# Editing a nanobody against a bacterial universal stress protein

The target is a bacterial universal stress protein, from a family associated with surviving harsh conditions.

Target sequence: MLPVKRILVPTDFSEPAKAAFQTAVELARHFSSQLLLVHAVPPVPVPYEPMISPAPSFDITSYLQELINGSKQTLETYAREHVPPGVAATTSVSAGDPAFEILRLAQELEADLIVIATHGRGGWRRFLFGSVAEKVVREAECPVLVVHAPKSKGKDQAGQV

Starting nanobody: QVQLVETGGGLVQTGGSLRLSCKASGRTSSIRIIGWFRQAPGKERDFVAKISWEVGVTTYADSVKGRFTISRDNASNMVYLLMNNLKPEDTAVYYCAALVRLTPRQRLPSSYDYWGQGTQVTVSS

Structure prediction before any mutation:
């Protein structure tokens, strides 16, 4: 039996991610686990490869730092507002491909469980998993709990597509 | 390339406390984990504690849980090991180590890419 000491919970702040977060909170209360609440800032369109941009003078480094700092503030506010008293939580924001960063952090932080939504925002109903969840499920070295967004007749946001 | 320097070792009586420091320099952005290891005379290097450089999540060997605290100061590139309630069995050379490439076996000395020179801790009866 694996004690669930550390639960890694990725979020993109979407409603499906909030549902996964709520499940993780319930598990953390039950097992007295630490929550590792993480957000990955996706890479900008101008990566390191030999691609030439029409505006090469843009300061990509400063722009990325501002995105990361803003995301840190957003994630910290989210944790303060939604992590209940008595649940230990740590927040982390990193830059990079979300699936890769989730897998890296799960290994680095020795997560016992990843709790992840099937999709982020949008019309996930066409696909079983979003690309991030699919890669995490396939490649994680710890258990992954996949959470489906709750369905509610007449309140289903996917009906507004 | 990362360089690590330990300070703070010394002689202390049983039940006493010491704080070890590890200063990281060079290419510190590549560090994933800082670990403390110790080596008693005639023994192999044993895991003591580790901390995630980026996030600050900590892990301890069972023999030091509740007595030792690892912490970091990102602004100064420092990692600390506060050792309380020291016992003669804690006598060893203490090493700070940096892990740059993640592996599943983060408590093994062989997983760490860079090492300090060590600092002696001696706990007298």
């Amino acid at each position: 039996m694996l004690p669930v000491k550390r639960i890694l919970v990725p979020t993109d702040f979407s409603e499906p991610a909030k549902a996964a977060f709520q499940t993780a909170v319930e598990l953390a209360r039950h097992f007295s686990s630490q929550l590792l609440l993480v957000h990955a800032v996706p890479p900008v369109p101008v990566p390191y490869e030999p691609m030439i941009s029409p505006a090469p003078s843009f300061d990509i480094t400063s722009y990325l730092q501002e995105l990361i700092n803003g995301s840190k503030q957003t994630l910290e506010t989210y944790a303060r507002e939604h992590v209940p008293p008595g649940v230990a939580a740590t927040t982390s924001v990193s830059a990079g491909d979300p699936a890769f960063e989730i897998l890296r952090l799960a290994q680095e932080l020795e997560a016992d469980l990843i709790v992840i939504a099937t999709h982020g925002r949008g019309g996930w109903r066409r696909f079983l998993f979003g690309s991030v969840a699919e890669k995490v499920v396939r490649e994680a070295e710890c258990p992954v709990l996949v959470v489906h967004a709750p369905k509610s007749k007449g309140k289903d946001q996917a009906g507004q597509v | 390339q990362v360089q690590l320097v330990e300070t703070g070792g010394g002689l202390v009586q049983t039940g006493g406390s010491l704080r070890l420091s590890c200063k990281a320099s060079g290419r510190t952005s590549s560090i994933r984990i800082i670990g403390w290891f110790r080596q008693a005379p005639g023994k192999e290097r044993d895991f003591v504690a580790k901390i995630s450089w980026e996030v600050g999540v900590t892990t301890y060997a069972d023999s030091v849980k509740g007595r030792f605290t690892i912490s970091r100061d990102n602004a100064s590139n420092m990692v600390y090991l506060l050792m309380n309630n020291l016992k003669p069995e804690d006598t060893a050379v203490y090493y700070c180590a940096a892990l740059v490439r993640l592996t599943p076996r983060q408590r093994l000395p062989s997983s760490y890419d860079y090492w300090g020179q060590g600092t002696q801790v001696t706990v007298s009866s």

The site spans a helix carrying target Arg104, Leu105, Glu108 and Leu109, the loop residue Glu110, and strands bearing Arg6, Gln34, Leu36, Thr90, Ser92 and Ser94. The starting nanobody met it mainly through CDR2, with help from CDR1 and CDR3. Residues are numbered sequentially along each chain, without an antibody numbering scheme.

Every structure and binding outcome here was computed, and none was measured. Each trial edited the nanobody of the running best and was compared with that design.

## Trial 1: Ser52Ile/Val55Leu/Thr58Asp

In CDR2, Ser52 hydrogen-bonded to target Glu108, Val55 rested against target Ser92 and Leu109, and the Thr58 backbone hydrogen-bonded to target Arg6. Predicted affinity decreased sharply, and the starting design remained the running best. The variant could not be placed reliably. Isoleucine cannot replace a hydroxyl's hydrogen bond, and leucine may have crowded the valine's spot, but neither effect was isolated.

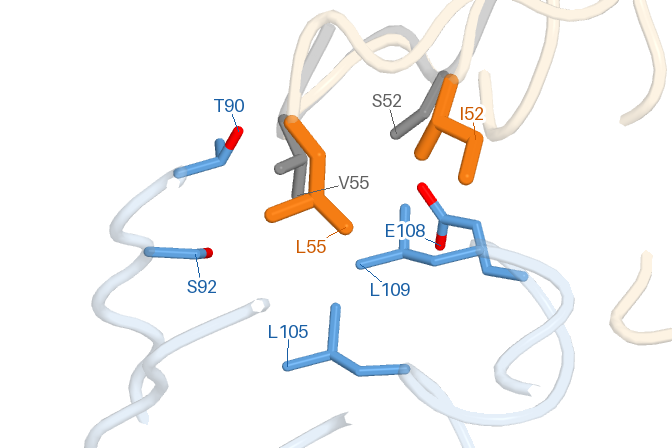
Val55Leu and Ser52Ile are overlaid on the earlier pose near target Ser92, Glu108 and Leu109, with old side chains gray, new ones orange and target residues blue. Only one of the repeated predictions is pictured each time, with dashes for its possible hydrogen bonds; the text goes by what most predictions agree on, which may be fewer bonds.

## Trial 2: Val55Asn/Thr103Leu/Pro104Thr

Val55 lay against target Ser92 and Leu109. In CDR3, Thr103 grazed target Gln107, and Pro104 grazed target Gln107 and Glu141. Predicted binding was greatly reduced, and no dependable pose emerged. A polar amide may be a poor partner for the target's leucine, although the CDR3 edits could also have contributed.

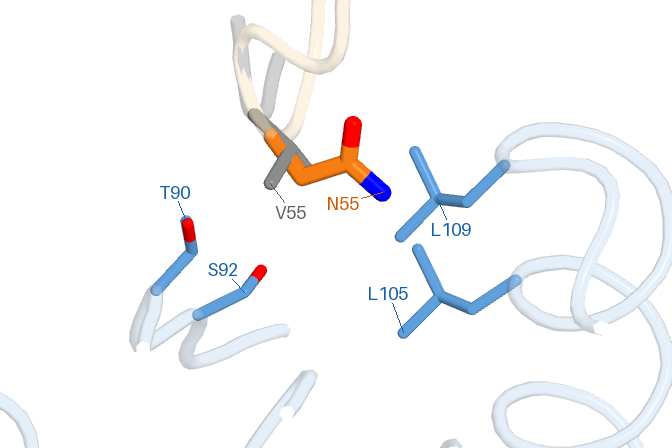
Val55Asn is overlaid on the earlier pose beside target Thr90, Ser92, Leu105 and Leu109.

## Trial 3: Thr59Trp/Pro104His

Thr59 in CDR2 hydrogen-bonded to target Arg6 and Glu110, while Pro104 lay at the fringe of target Gln107 and Glu141. Predicted affinity increased, and both edits entered the running best.

Trp59 spread across target Arg6, Leu109 and Glu110, keeping a hydrogen bond to Glu110. His104 leaned on target Gln107 and hydrogen-bonded to Glu141, and binder Arg32 gained packing against target Glu108. An indole offers both a broad face and a hydrogen-bond donor, which plausibly suits this mixed patch, though the histidine may share the credit.

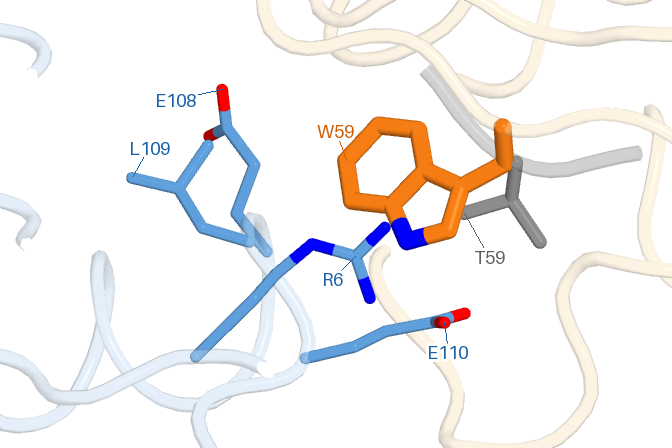
Thr59Trp is shown with target Arg6, Glu108, Leu109 and Glu110.

## Trial 4: Ile33Val/Glu54Asp/Thr103Ser

Glu54 in CDR2 formed a salt bridge with target Arg104, despite lying near the like-charged Glu108. Ile33 in CDR1 only brushed target Glu108, as Thr103 did target Gln107. The result was a large decrease in predicted affinity.

Val33 and Ser103 kept those faint contacts, but Asp54 lost the salt bridge. Aspartate has glutamate's charge on a side chain one carbon shorter, so insufficient reach is the likeliest explanation.

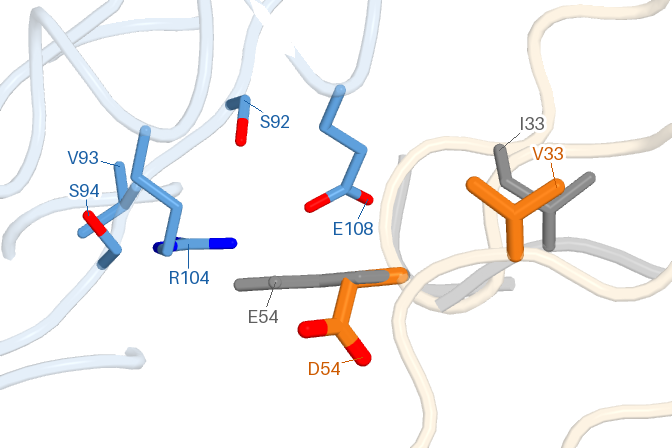
Glu54Asp and Ile33Val are shown near target Ser92, Ser94, Arg104 and Glu108.

## Trial 5: Arg32Lys/Leu102Asp

Arg32 in CDR1 touched target Glu108 and the like-charged Arg104, and Leu102 in CDR3 sat against target Gln107 and Glu108. Predicted binding was much reduced, leaving the pose uncertain. Aspartate would put a negative charge beside target Glu108, a plausible source of repulsion, but the lysine's part is unknown.

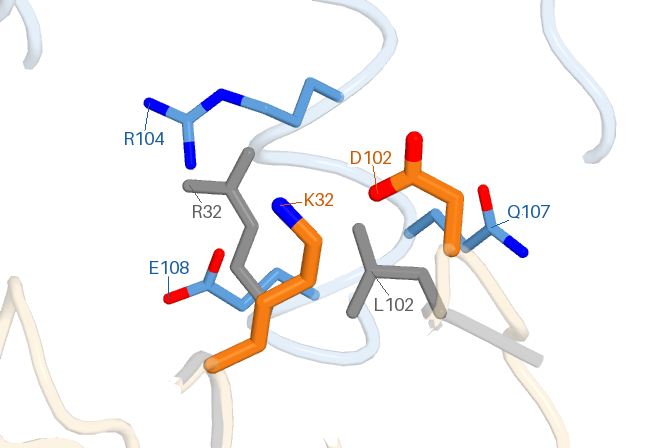
Leu102Asp and Arg32Lys are overlaid on the earlier pose by target Arg104, Gln107 and Glu108.

## Trial 6: Ser52Glu/Thr103Ile

In the running best, Ser52 now only skimmed target Glu108 and Leu109, and Thr103 skimmed target Gln107. Predicted affinity decreased steeply, with no convincing placement of the nanobody. Glu52 would have faced target Glu108, with Glu110 nearby, so charge repulsion may again have been involved.

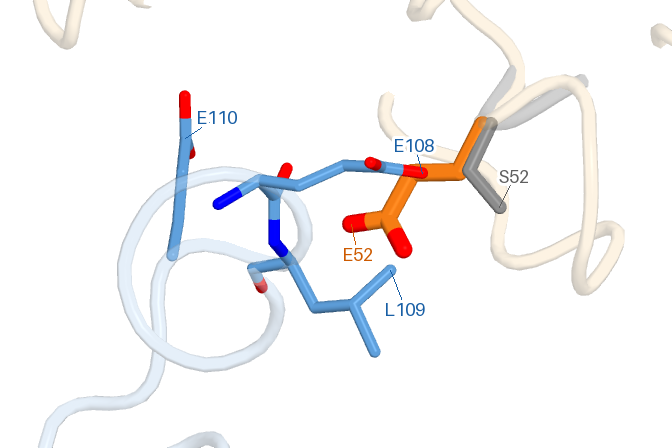
Ser52Glu is overlaid on the earlier pose near target Glu108, Leu109 and Glu110.

## Trial 7: Ser52Tyr/Val57Lys

Ser52 made light contact with target Glu108 and Leu109, and Val57 in CDR2 nestled against that same leucine. The pair greatly reduced predicted binding and gave no trustworthy pose. Lysine would bring a charge to a hydrophobic contact near target Arg6, while tyrosine may have been too long for position 52.

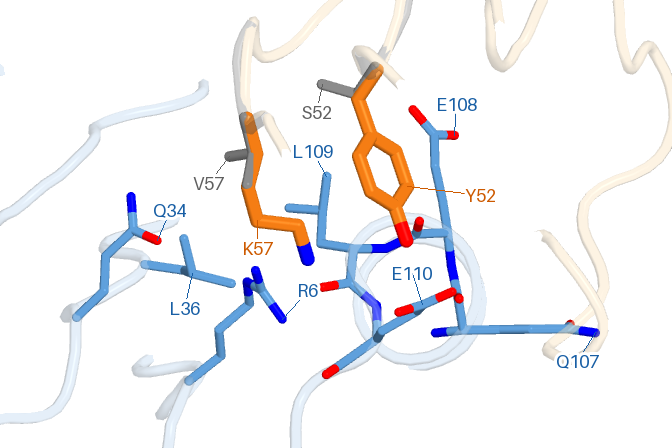
Val57Lys and Ser52Tyr are overlaid on the earlier pose among target Arg6, Leu36, Glu108 and Leu109.

## Trial 8: Val55Gln/His104Arg

Val55 contacted target Ser92 and Leu109, while His104 touched target Gln107 and hydrogen-bonded to Glu141. Predicted affinity decreased by a wide margin.

Gln55 kept the packing and added a hydrogen bond to target Ser92. The binder's new Arg104 formed a salt bridge with target Glu141, and binder Gln106 gained a hydrogen bond to the backbone of target Glu108. These contacts do not explain the loss, and they show that extra polar bonds need not improve a prediction.

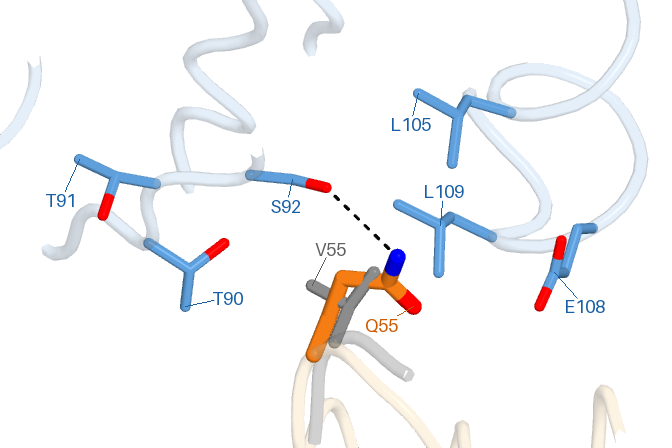
Val55Gln is shown with target Thr90, Ser92, Leu105 and Leu109.

## Trial 9: Val57Tyr/Leu102Ile

Val57 rested on target Leu109, and Leu102 on target Gln107 and Glu108. Predicted binding was strongly reduced.

Ile102 kept the leucine's partners. Tyr57 reached target Arg6, Thr90 and Leu109 and hydrogen-bonded to Thr90, but binder Val55 lost touch with target Ser92. The large ring may have gained its contacts by displacing the neighboring part of CDR2.

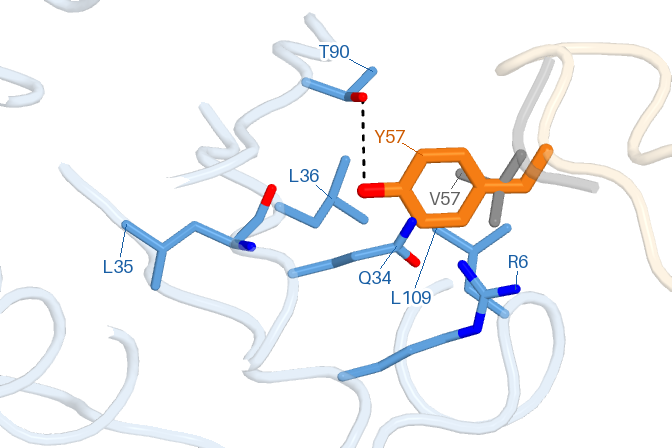
Val57Tyr is shown among target Arg6, Gln34, Leu36, Thr90 and Leu109.

## Trial 10: Ile33Leu/Thr58Asp/Trp59Tyr

Ile33 grazed target Glu108, and Thr58 grazed target Arg6. Trp59 covered target Arg6, Leu109 and Glu110, with a hydrogen bond to the last. Predicted affinity decreased, though less severely than in the earlier losses.

Leu33 remained marginal, and Asp58 had no lasting contact. Tyr59 still lay on target Arg6 and Glu110, but no longer packed against Leu109, and its hydrogen bond went to that leucine's backbone. Binder Arg107 gained a salt bridge with target Glu110. The smaller ring perhaps covered the patch less well than tryptophan.

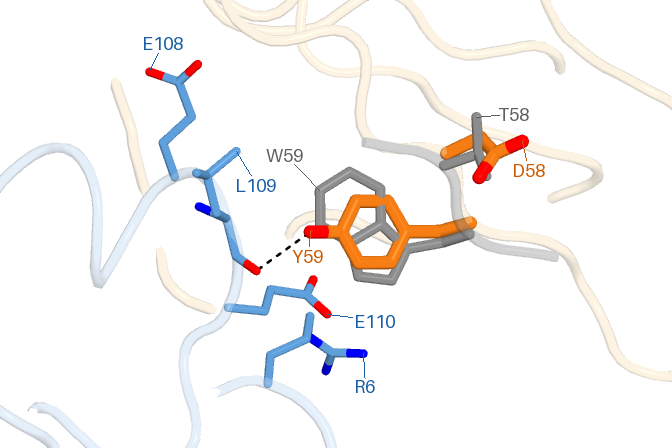
Trp59Tyr and Thr58Asp are shown near target Arg6, Leu109 and Glu110.

## Trial 11: Ser52His/Trp53Leu/Leu102Pro

Ser52 brushed target Glu108 and Leu109, Trp53 in CDR2 had no consistent target contact, and Leu102 lay against target Gln107 and Glu108. Predicted binding was improved, and the running best took on all three edits.

His52 hydrogen-bonded to target Glu108 and fitted against both Glu108 and Leu109, while Leu53 stayed clear of the interface. Pro102 touched target Glu108 and made a backbone hydrogen bond to Gln107. Binder Arg32 gained a salt bridge with target Glu108, and His104 lost its packing on target Gln107. Histidine's compact, polar ring may provide a fit that isoleucine, glutamate and tyrosine could not, although its contribution was not separated from the others.

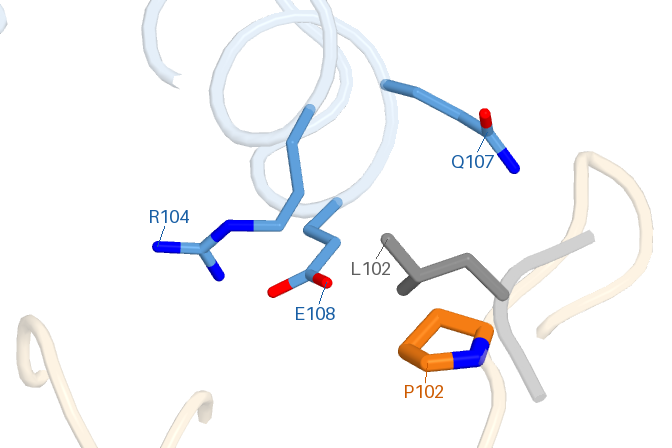
Leu102Pro is shown with target Arg104, Gln107 and Glu108.

## Trial 12: Arg32Tyr/Lys50His/His52Lys

Arg32 formed a salt bridge with target Glu108 while lying near Arg104, and Lys50 in CDR2 formed one with target Glu110. His52 hydrogen-bonded to target Glu108 and touched Leu109. A large decrease in predicted affinity followed, and the pose was unresolved. The edits replaced the binder's partners for both glutamates at once, and a flexible lysine at 52 presumably could not compensate.

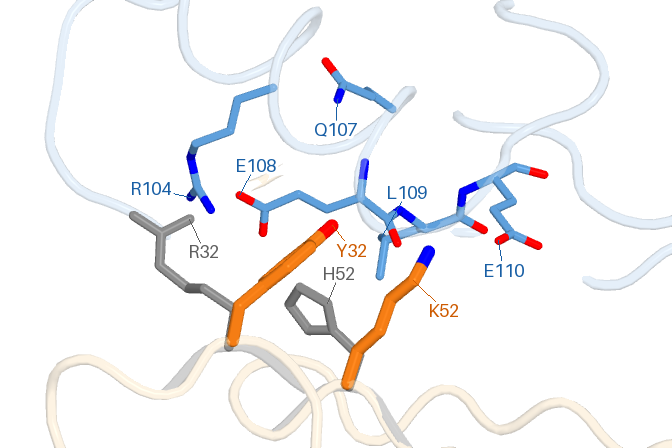
His52Lys and Arg32Tyr are overlaid on the earlier pose near target Arg104, Glu108, Leu109 and Glu110.

## Trial 13: Val57Ala/Pro102Thr

Val57 now sat against target Arg6 and Leu109. Pro102 touched target Glu108, with its backbone bonded to Gln107. Predicted binding was reduced substantially.

Ala57 merely grazed target Gln34, and Thr102 made no stable contact. Binder Glu54 also lost its salt bridge with target Arg104, and Val55 came away from target Ser92. Alanine may be too small to seat CDR2, but the threonine could also be responsible.

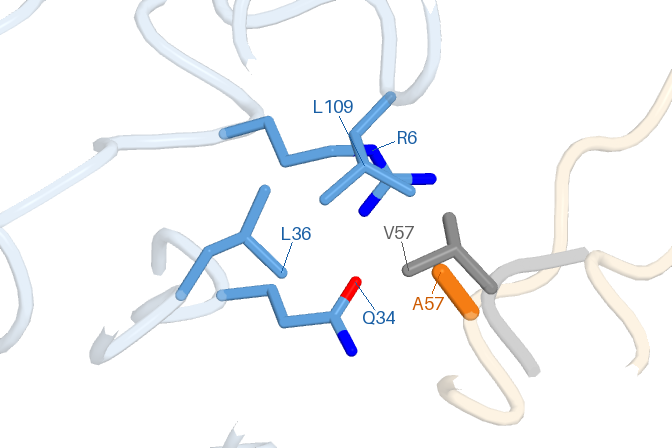
Val57Ala is shown with target Arg6, Gln34, Leu36 and Leu109.

## Trial 14: Glu54Ser/Thr58Ser/Pro102Thr

Glu54 paired with target Arg104, the Thr58 backbone hydrogen-bonded to target Arg6, and Pro102 met target Gln107 and Glu108. Predicted affinity decreased heavily.

Neither serine held a contact, and binder Val57 slipped off target Arg6. This time Thr102 touched target Gln107 and Glu108 and hydrogen-bonded to the latter. As with Glu54Asp, a large loss accompanied the missing salt bridge, suggesting that it helps anchor the loop.

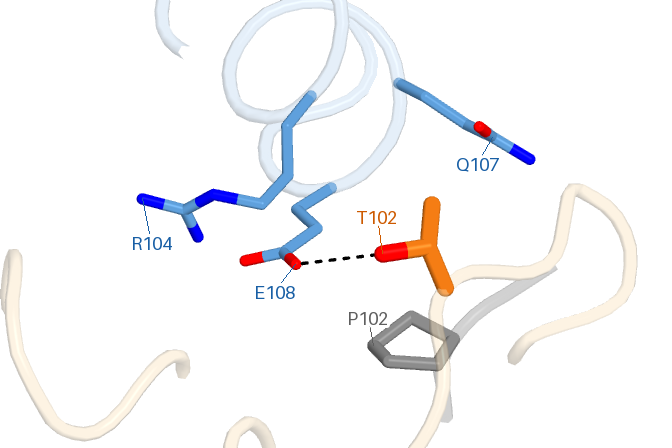
Pro102Thr is shown beside target Arg104, Gln107 and Glu108.

## Trial 15: Arg32Tyr/Pro102Ala/Gln106Arg

Arg32 paired with target Glu108 close to the like-charged Arg104, and Pro102 contacted target Gln107 and Glu108. Gln106 in CDR3 hydrogen-bonded to the backbone of those two residues and touched target Glu110. Predicted affinity increased, making this the running best.

Tyr32 lay against target Glu108, while Ala102 and Arg106 had no persistent contacts. Binder Arg101 took over the salt bridge with target Glu108, though it too sat near target Arg104. CDR3 may have rearranged favorably, but the contacts do not clearly explain the gain. Arg32Tyr had also appeared in trial 12, so that loss may have owed more to its companion edits.

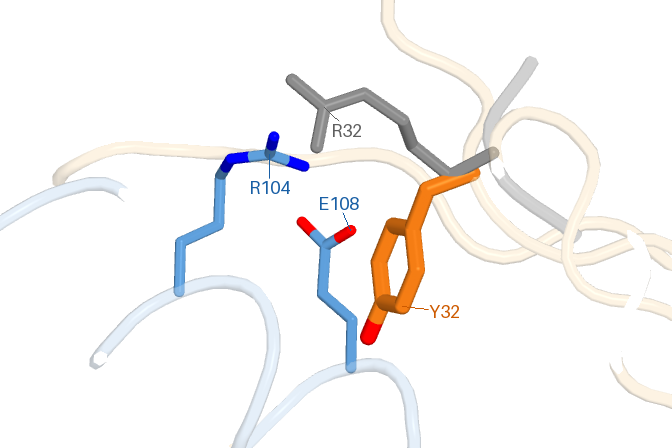
Arg32Tyr is shown with target Arg104 and Glu108.

## The resulting nanobody

The design from trial 15 was the overall best, with a confidently modelled interface and predicted binding far better than the start. It carried Arg32Tyr/Ser52His/Trp53Leu/Thr59Trp/Leu102Ala/Pro104His/Gln106Arg.

Final sequence: QVQLVETGGGLVQTGGSLRLSCKASGRTSSIYIIGWFRQAPGKERDFVAKIHLEVGVTWYADSVKGRFTISRDNASNMVYLLMNNLKPEDTAVYYCAALVRATHRRRLPSSYDYWGQGTQVTVSS

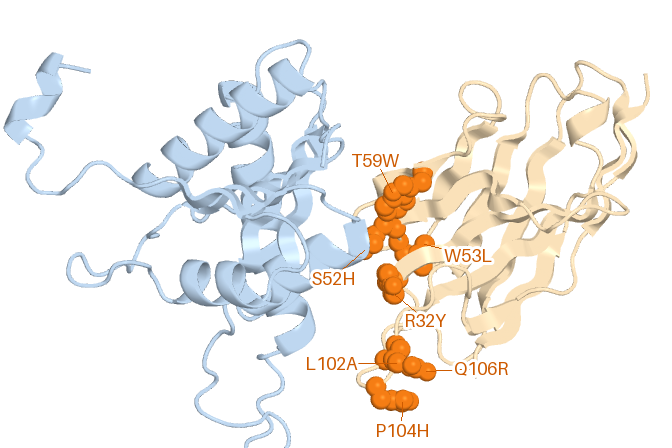
The whole final complex shows the target in pale blue and the binder in pale orange, with side chains that differ from the start as orange spheres.

## What this target wants from a binder

The predictions favor an interface carried by CDR2 and centered on target Leu109. Binder Val55 and Val57 supply compact hydrophobic packing, the Thr58 backbone meets target Arg6, and a broad Trp59 spans target Arg6, Leu109 and Glu110.

Around that center, they favor charges with enough reach: binder Lys50 for target Glu110, Glu54 for target Arg104, and Arg101 for target Glu108. That glutamate also takes a hydrogen bond from binder His52 and packing from Tyr32.

The predictions argue against shortening Glu54, replacing either valine with the larger, smaller or polar residues tried, or putting acids at binder positions 52 and 102, near target Glu108. Because edits always came in groups, these preferences are inferences about individual positions.